# Design review: an antibody Fv against a Zunongwangia biotin-requiring enzyme

The target is a biotin-requiring enzyme from Zunongwangia, possibly a single domain of it: MLKFLAKLFQLSEKRNNTNAHLENLTPTGEKALITAPEIKGESEFKVSEILIENEGKAAKGQVICSLESKSLSFELESFENAILRWKCKKGDIVKTDDEIVEIELIK

The starting Fv, numbered sequentially along each chain: VH: EVQLVESGGGLVRPGRSLRLSCTVSGFSLKTLSISWVRQAPGKGLEWISFILREGFGGTKEYAASVKGRFTISRDDSKNIAYLQMNSLKTEDTAVYYCTRARFFKFLNQIFLTFVVWGQGTTVTVSS VL: DIQMTQSPSSLSASVGDRVTITCRTSQDIFDLLAWYQQKPGKAPKLLIFDADSLETGVPSRFSGSGSGTVFTLTISSLQPEDFAAYYCQQSFSSTVTFGQGTRLEIK

Predicted complex (target, then binder):
């Protein structure tokens, strides 16, 4: 469990370059859906925080929300520079594969 | 990417105080947890302190070597984290790094790795 | 505190060599171990977390293995830019500790 959980903090490998200033980046049209992770021994999580407003921009590696259960608390990070379109709100209970946020990549 | 820039280092006499600043850019500091790590000349790395972001209660921890003398803090509105160093000793001579800590919490245990590091600021404590 | 002992303390090798650095811990830390590289005059850089997970942007010639109390960092084919100090770090305890370091030098 710990090893699997720790890997959830790793964002997917990105192409090559570090990002520029967010305000200068524009949508690429490429989208991805971030869903609630599968974690052994945990069936559901509360969305404890949403840190980026809807339609807001997040940088690669930036914490965008947090999830908590009885025994576990962790953060989700954006794996790209992106615009976020939330599918949940603070206080929601999410289960494995429930939709959390759609991201649209910017560059 | 997040960037961390330390400042406030310098030469001070033993028993004096110094405040280090860690200026954060690229992200809002409110979304980050911060740690300080130091390295004495010719020596290895020594963790000093961390402060969690406000959403995790702003929890602070300190290494035994500095507990009671150093205070970590953050001002999220200014995007600056601080390390207040009081009662400095010659043993505190080091390069001080500000880091972004990646963590999770399981039960009552906090787990950290240091994913982004500043360039460091040098503190020299000598008579 | 959890004591971290690296071996060897220093090592000379040639470009193209396979090198292995070992970190031993005073207690079981499961897979909660990280490896850092530090070049002279520079800040450390995270290479490996969770014992065997490669951080984004780190070359695939770096790999980690182990669990419990014995961990290894391996560089499969040494490059000129890999001559540096390497540190292990436990992330199991709320008090963080590093190994004493391993200096890798060019032969």
């Amino acid at each position: 469990m710990l090893k699997f959980l720790a890997k959830l903090f790793q964002l997917s490998e990105k192409r090559n370059n570090t990002n520029a200033h967010l305000e200068n980046l524009t949508p690429t049209g490429e989208k991805a859906l971030i869903t609630a992770p599968e974690i052994k021994g945990e069936s559901e999580f509360k969305v404890s925080e949403i840190l980026i407003e809807n339609e807001g921009k997040a940088a690669k590696g930036q914490v965008i929300c947090s999830l908590e259960s009885k025994s576990l608390s962790f953060e989700l990070e954006s794996f790209e520079n992106a615009i976020l379109r939330w599918k949940c709100k603070k206080g929601d209970i999410v289960k494995t594969d429930d939709e959390i946020v759609e991201i649209e990549l910017i560059k | 990417e997040v960037q961390l820039v330390e400042s406030g280092g310098g030469l001070v006499r033993p028993g004096r105080s110094l405040r280090l600043s860690c200026t954060v850019s690229g992200f809002s500091l409110k979304t980050l947890s911060i740690s300080w790590v130091r390295q004495a000349p010719g020596k290895g790395l020594e963790w000093i302190s961390f402060i969690l972001r406000e959403g995790f209660g702003g929890t602070k921890e300190y290494a035994a070597s500095v507990k009671g003398r150093f205070t970590i803090s953050r001002d999220d509105s200014k995007n600056i984290a601080y390390l207040q160093m009081n009662s400095l000793k010659t043993e505190d001579t080091a390069v001080y790094y500000c880091t972004r800590a990646r963590f999770f919490k399981f039960l009552n245990q906090i787990f950290l790795t240091f994913v982004v590091w500043g360039q460091g600021t040098t503190v020299t404590v000598s008579s | 505190d959890i004591q971290m002992t690296q071996s060897p303390s220093s090592l000379s090798a040639s470009v193209g060599d396979r090198v292995t650095i070992t970190c031993r811990t005073s207690q079981d830390i499961f897979d909660l171990l990280a490896w850092y590289q530090q070049k002279p005059g520079k800040a450390p850089k995270l290479l490996i977390f969770d014992a065997d997970s490669l951080e984004t942007g780190v070359p695939s010639r770096f790999s980690g293995s182990g669990s419990g109390t014995v961990f290894t960092l391996t560089i499969s084919s040494l490059q000129p830019e890999d001559f540096a100090a390497y540190y292990c770090q436990q992330s199991f305890s709320s008090t963080v500790t590093f190994g004493q370091g391993t200096r890798l030098e060019i032969k």

Every structure and binding outcome here is computed, and none is measured.

Step 1. The heavy chain changes K to L at position 30 and R to E at position 100. K30, in CDR-H1, has no lasting target contact, while R100, in CDR-H3, forms a salt bridge with target E77 and a hydrogen bond to the backbone of target G61. With these changes, binding is predicted to weaken, and the starting design remains the reference. The variant has no reliable placement on the target. A glutamate facing E77 would turn attraction into repulsion, which is the likely cause, though the two changes are not separated.

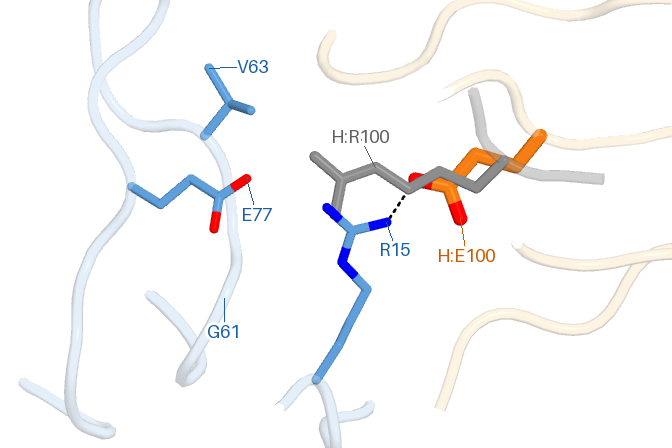
Heavy-chain R to E at position 100 near target G61 and E77, with the old side chain gray, the new one orange and target residues blue. Dashes in these pictures mark polar contacts in a single prediction; the text goes by what most predictions agree on, which may be fewer bonds.

Step 2. The changes are heavy-chain L to Y at position 107 and light-chain E to D at position 55. L107 rests against target S71 and shares a backbone hydrogen bond with it; E55 only grazes target Q10. Taken together, they appear to favor predicted binding, and the variant becomes the reference. Y107 keeps the same interactions, and D55 has no persistent contact. A broad ring with a polar tip may suit the serine better than leucine does, but either change could be responsible.

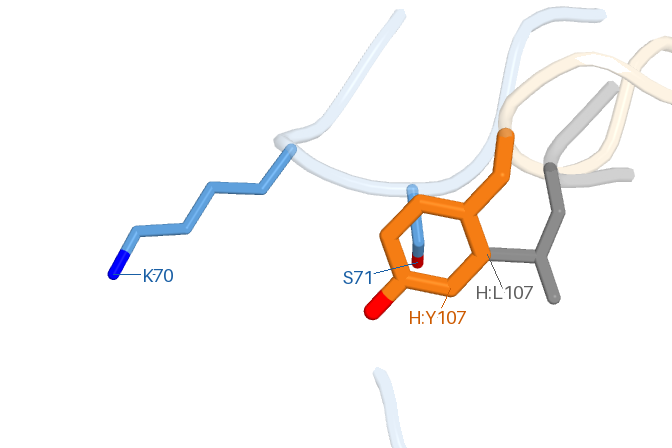
Heavy-chain L to Y at position 107, beside target K70 and S71.

Step 3. F changes to Y at both heavy-chain position 106 and light-chain position 30. F106 lies against target M1 and S71, and F30 has no regular partner on the target. In terms of modelled binding, the pair improves on the reference and is carried forward. Y106 has the same partners as F106, and Y30 still has none. The added hydroxyls may suit partly exposed positions, but the contacts do not explain the gain.

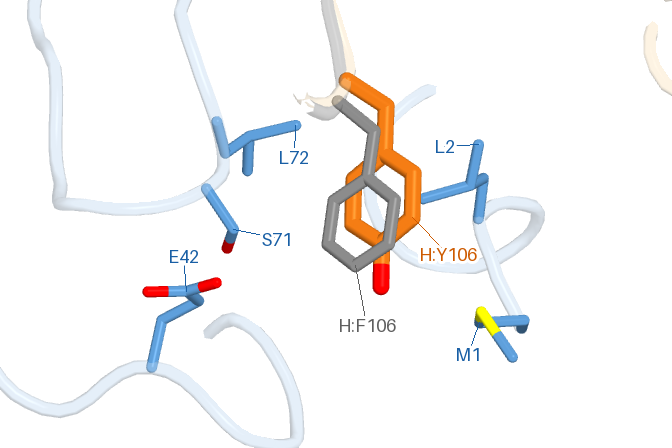
Heavy-chain F to Y at position 106, with target M1, L2, E42, S71 and L72.

Step 4. The heavy chain changes S to G at position 28 and K to R at position 30, and the light chain changes D to E at position 31. Of the old residues, only D31 has a steady contact, with target K3. The predicted verdict is a gain, and all three enter the reference. R30 now donates a hydrogen bond to the backbone of target L51, E31 stays against K3, and G28 makes no lasting contact. Arginine's long reach and forked end plausibly help, although its contribution is not isolated.

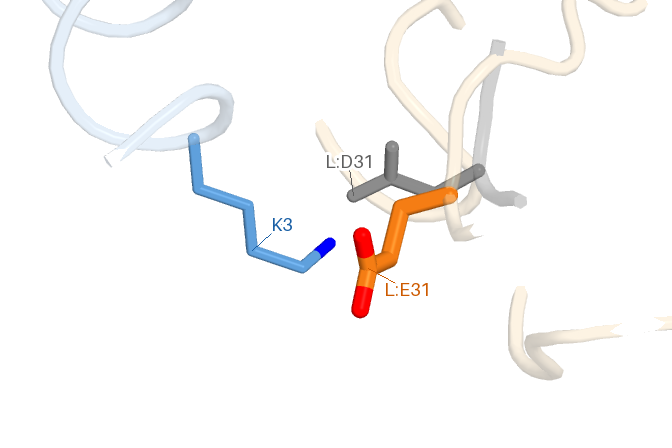
Light-chain D to E at position 31, next to target K3.

Step 5. The heavy chain changes F to I at position 27, G to E at position 55 and F to I at position 56. F27 covers target A59, G61 and Q62, G55 brushes target E49, and F56 lies over target S66, S73 and E75. Assuming these changes, the complex is predicted to be much less stable, so the reference stands. No dependable binding arrangement emerges. Isoleucine lacks the flat face of either ring, and E55 would put negative charge near E49; any of these could contribute.

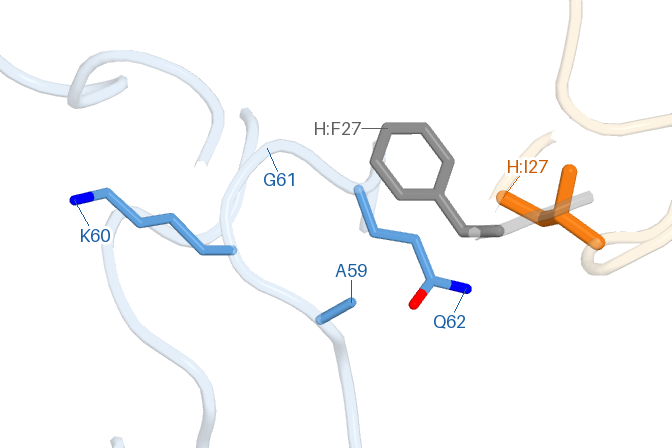
Heavy-chain F to I at position 27, against target A59, K60, G61 and Q62.

Step 6. The changes are heavy-chain R to F at position 53 and light-chain T to P at position 56. R53, in CDR-H2, forms salt bridges with target E49 and E75, whereas T56 just skims target S12 and E13. Given these changes, the variant is expected to bind far less well than the reference and is set aside. Its position on the target is uncertain. Phenylalanine cannot offset the glutamates' charge, which is the likelier problem, though proline could also disturb CDR-L2.

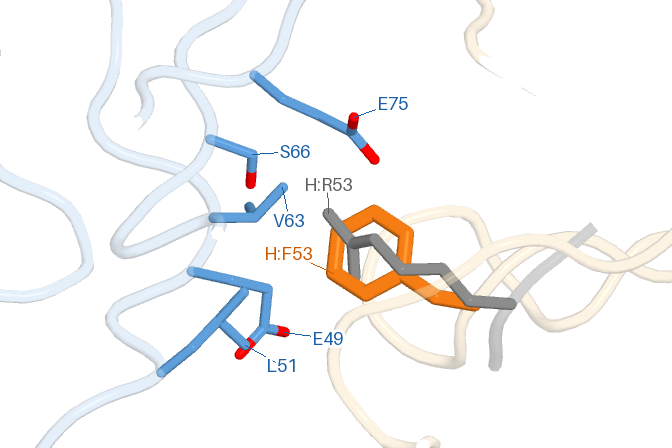
Heavy-chain R to F at position 53, with target E49, S66 and E75.

Step 7. The heavy chain changes T to L at position 31, where the threonine lightly touches target Q62 and V63. When this is applied, predicted binding weakens, and the reference is kept. L31 settles against target L51 and Q62, but neighboring heavy-chain R30 loses its hydrogen bond to L51. The larger side chain may crowd the arginine out, so that the added packing costs more than it returns.

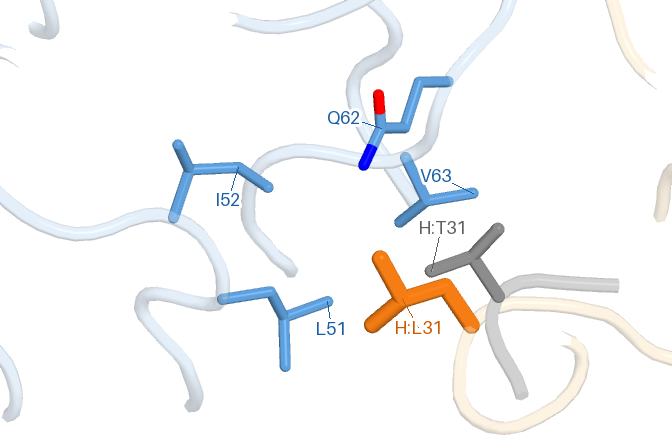
Heavy-chain T to L at position 31, near target L51, Q62 and V63.

Step 8. The heavy chain changes F to G at position 104 and K to F at position 105. F104 nestles among target L2, L5 and F74, and K105 pairs backbone to backbone with target S73. Together, the changes appear to strongly disfavor predicted binding, and neither is kept. The variant cannot be placed with confidence. Removing the ring probably leaves a hydrophobic patch uncovered, and a ring one position along evidently does not compensate, though it may do harm of its own.

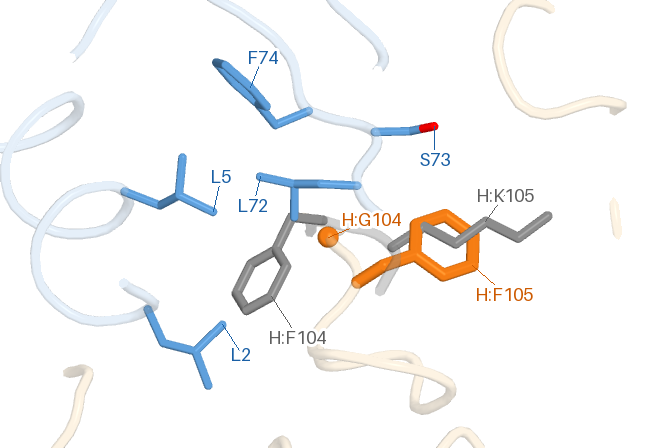
Heavy-chain F to G at position 104 and K to F at position 105, laid onto the earlier design's pose beside target L2, L5, S73 and F74.

Step 9. The heavy chain changes R to K at position 53, the partner of target E49 and E75. In terms of computed binding, this is a long way back from the reference, which stays. K53 retains the salt bridges, packs against E75 and adds a hydrogen bond to target S66. However, heavy-chain R30 loses its bond to target L51, heavy-chain F103 leaves E75, and light-chain F49 shifts from target Q10 to F9. Charge alone seems insufficient: arginine's flat guanidinium may hold the glutamates in a geometry that the surrounding contacts need.

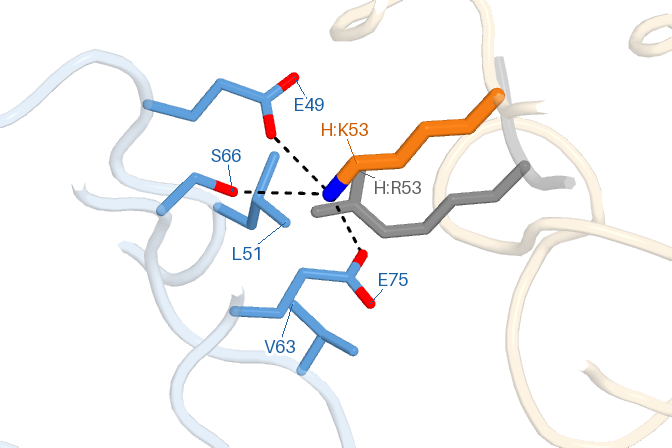
Heavy-chain R to K at position 53, with target E49, S66 and E75.

Step 10. The heavy chain changes G to L at position 58, a CDR-H2 site without steady target contact. The computed verdict is a gain, and the variant becomes the reference. L58 does not engage the target either. Elsewhere, light-chain D52 gains a salt bridge with target K7, and light-chain F49 loses touch with target A6. Replacing glycine may stiffen the loop, but no direct contact accounts for the result.

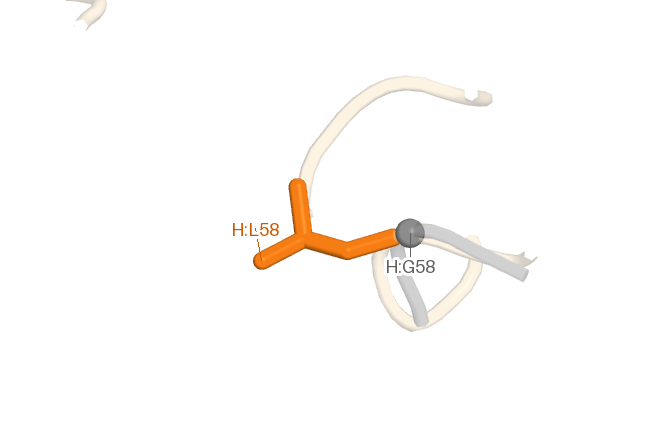
Heavy-chain G to L at position 58, with no target residue close enough to draw.

Step 11. The changes are heavy-chain F to G at position 104 and light-chain T to I at position 56. In the current reference, F104 sits against target L5 and L8, and T56 grazes target K60. If the binder acquires both, the modelled complex is much less stable, and the reference holds. G104 merely brushes target S73. I56 meets target L11, light-chain F49 regains target A6, and heavy-chain F111 picks up target L2 and L5. Meanwhile, heavy-chain T31, F56 and F103 lose target Q62, S73 and E75, respectively. The loss shared with step 8 suggests that the F104 ring anchors the interface, although it is never removed alone.

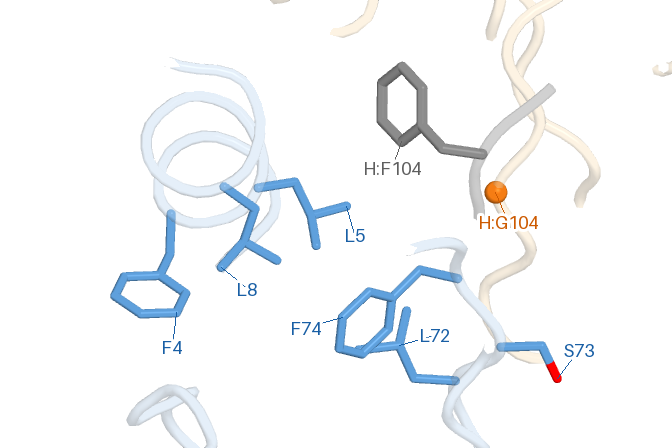
Heavy-chain F to G at position 104, among target L5, L8, L72, S73 and F74.

Step 12. The heavy chain changes A to I at position 101, which lies between R100 and R102 and has no regular target contact. Given this change, the variant is expected to bind better than the reference, and it takes over that role. I101 also stays clear of the target, and light-chain D52 loses its salt bridge with target K7. The contacts leave the gain unexplained; a branched side chain may brace the base of CDR-H3.

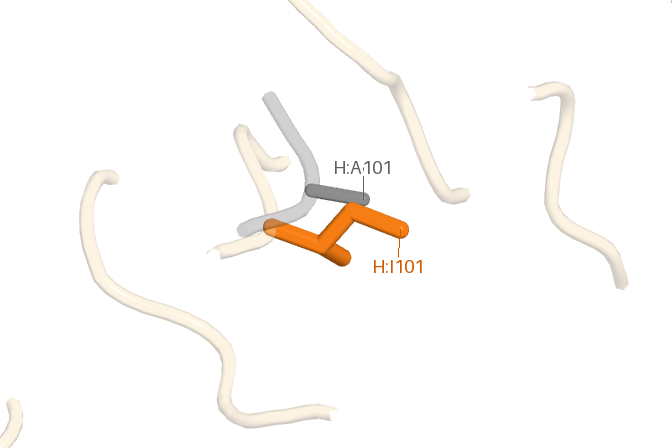
Heavy-chain A to I at position 101, with no target residue within drawing range.

Step 13. The heavy chain changes K to G at position 105, whose backbone hydrogen-bonds to that of target S73. With this applied, binding is predicted to weaken sharply, and the change is dropped. G105 keeps the bond, but heavy-chain T31 and F56 lose their packing against target Q62 and S73, respectively. Glycine may leave the loop too flexible, and it removes a positive charge from a loop facing an acidic surface. A residue that binds through its backbone can apparently still need its side chain.

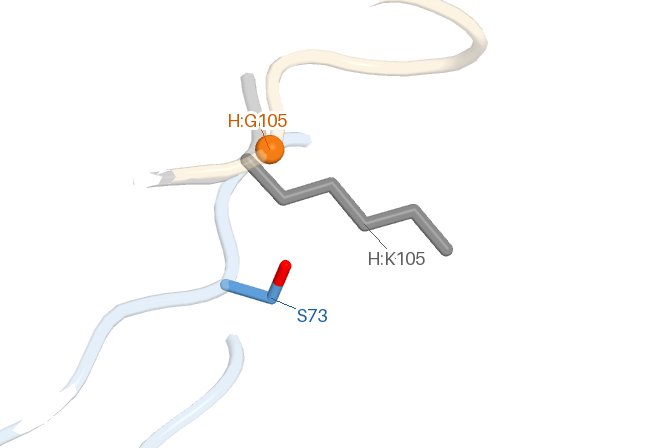
Heavy-chain K to G at position 105, beside target S73.

Step 14. The heavy chain changes G to D at position 55, F to I at position 103 and Y to F at position 106. G55 is in glancing contact with target E49, F103 rests on target E75, and Y106 on target S71. As a set, these appear to strongly disfavor modelled binding, and the reference is unchanged. No trustworthy pose is found. F106 is compatible with a bound pose in earlier designs, so suspicion falls more on the lost ring at 103 and the acid near E49, which echoes step 5.

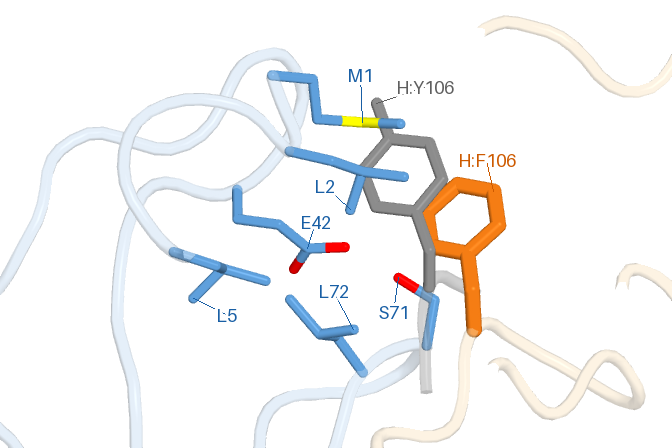
Heavy-chain Y to F at position 106, with target M1, L2, S71 and L72.

Step 15. The heavy chain again changes R to K at position 53, now with L58 and I101 present and the arginine still bridging target E49 and E75. For predicted binding, this falls far behind the reference and is not adopted. K53 keeps the salt bridges and lies against E75, but heavy-chain R30 again loses target L51, and heavy-chain T31 loses target Q62. The repeat supports the inference that arginine's shape matters as well as its charge.

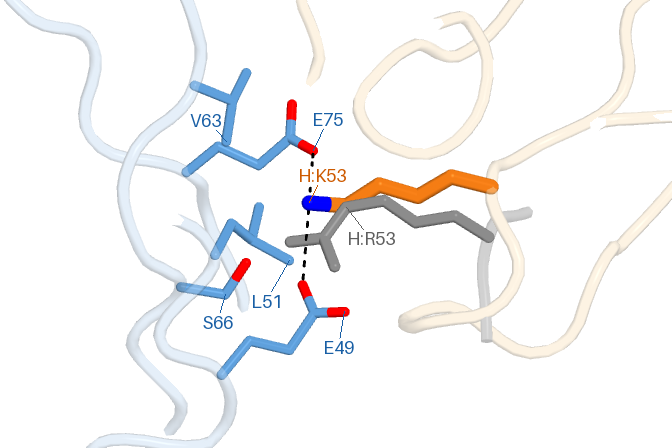
Heavy-chain R to K at position 53, among target E49, L51, V63, S66 and E75.

The best design is the variant from step 12, which has a confidently modelled interface and is predicted to bind far better than the start. It carries heavy-chain G28, R30, L58, I101, Y106 and Y107, and light-chain Y30, E31 and D55.

Its sequence is: VH: EVQLVESGGGLVRPGRSLRLSCTVSGFGLRTLSISWVRQAPGKGLEWISFILREGFGLTKEYAASVKGRFTISRDDSKNIAYLQMNSLKTEDTAVYYCTRIRFFKYYNQIFLTFVVWGQGTTVTVSS VL: DIQMTQSPSSLSASVGDRVTITCRTSQDIYELLAWYQQKPGKAPKLLIFDADSLDTGVPSRFSGSGSGTVFTLTISSLQPEDFAAYYCQQSFSSTVTFGQGTRLEIK

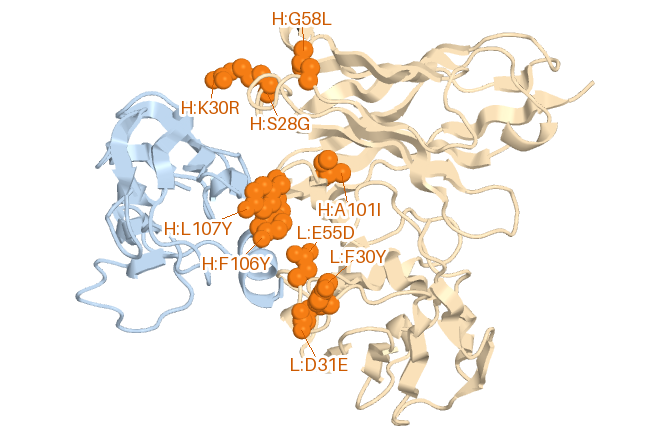
The final complex, with the target pale blue, the binder pale orange and side chains that differ from the start as orange spheres.

The predictions favor arginines facing the target's acidic strands: heavy-chain R53 for target E49 and E75, and heavy-chain R100 and R102 for target E77. Heavy-chain R30 adds a hydrogen bond to the target backbone at L51, and fares better beside a small threonine at 31 than beside leucine.

They also favor aromatic packing around those charges. Heavy-chain F104 fills the hydrophobic patch at target L5, F9 and L72, heavy-chain F27 covers the target's A59 to Q62 loop, and heavy-chain F56 and F103 lie on target E75. Heavy-chain K105 and Y107 pair with the target backbone at S73 and S71, with Y106 alongside. Light-chain D50 and D52 meet the target's N-terminal helix at A6 and K3. Away from the target, larger aliphatic residues are favored at heavy-chain 58 and 101.

The clearest changes to avoid, each predicted to be harmful alone, are lysine at heavy-chain 53, glycine at 105 and leucine at 31. On evidence from combined changes only, the predictions also argue against acids at heavy-chain 55 or 100, and against removing the rings at 27, 56, 103 or 104.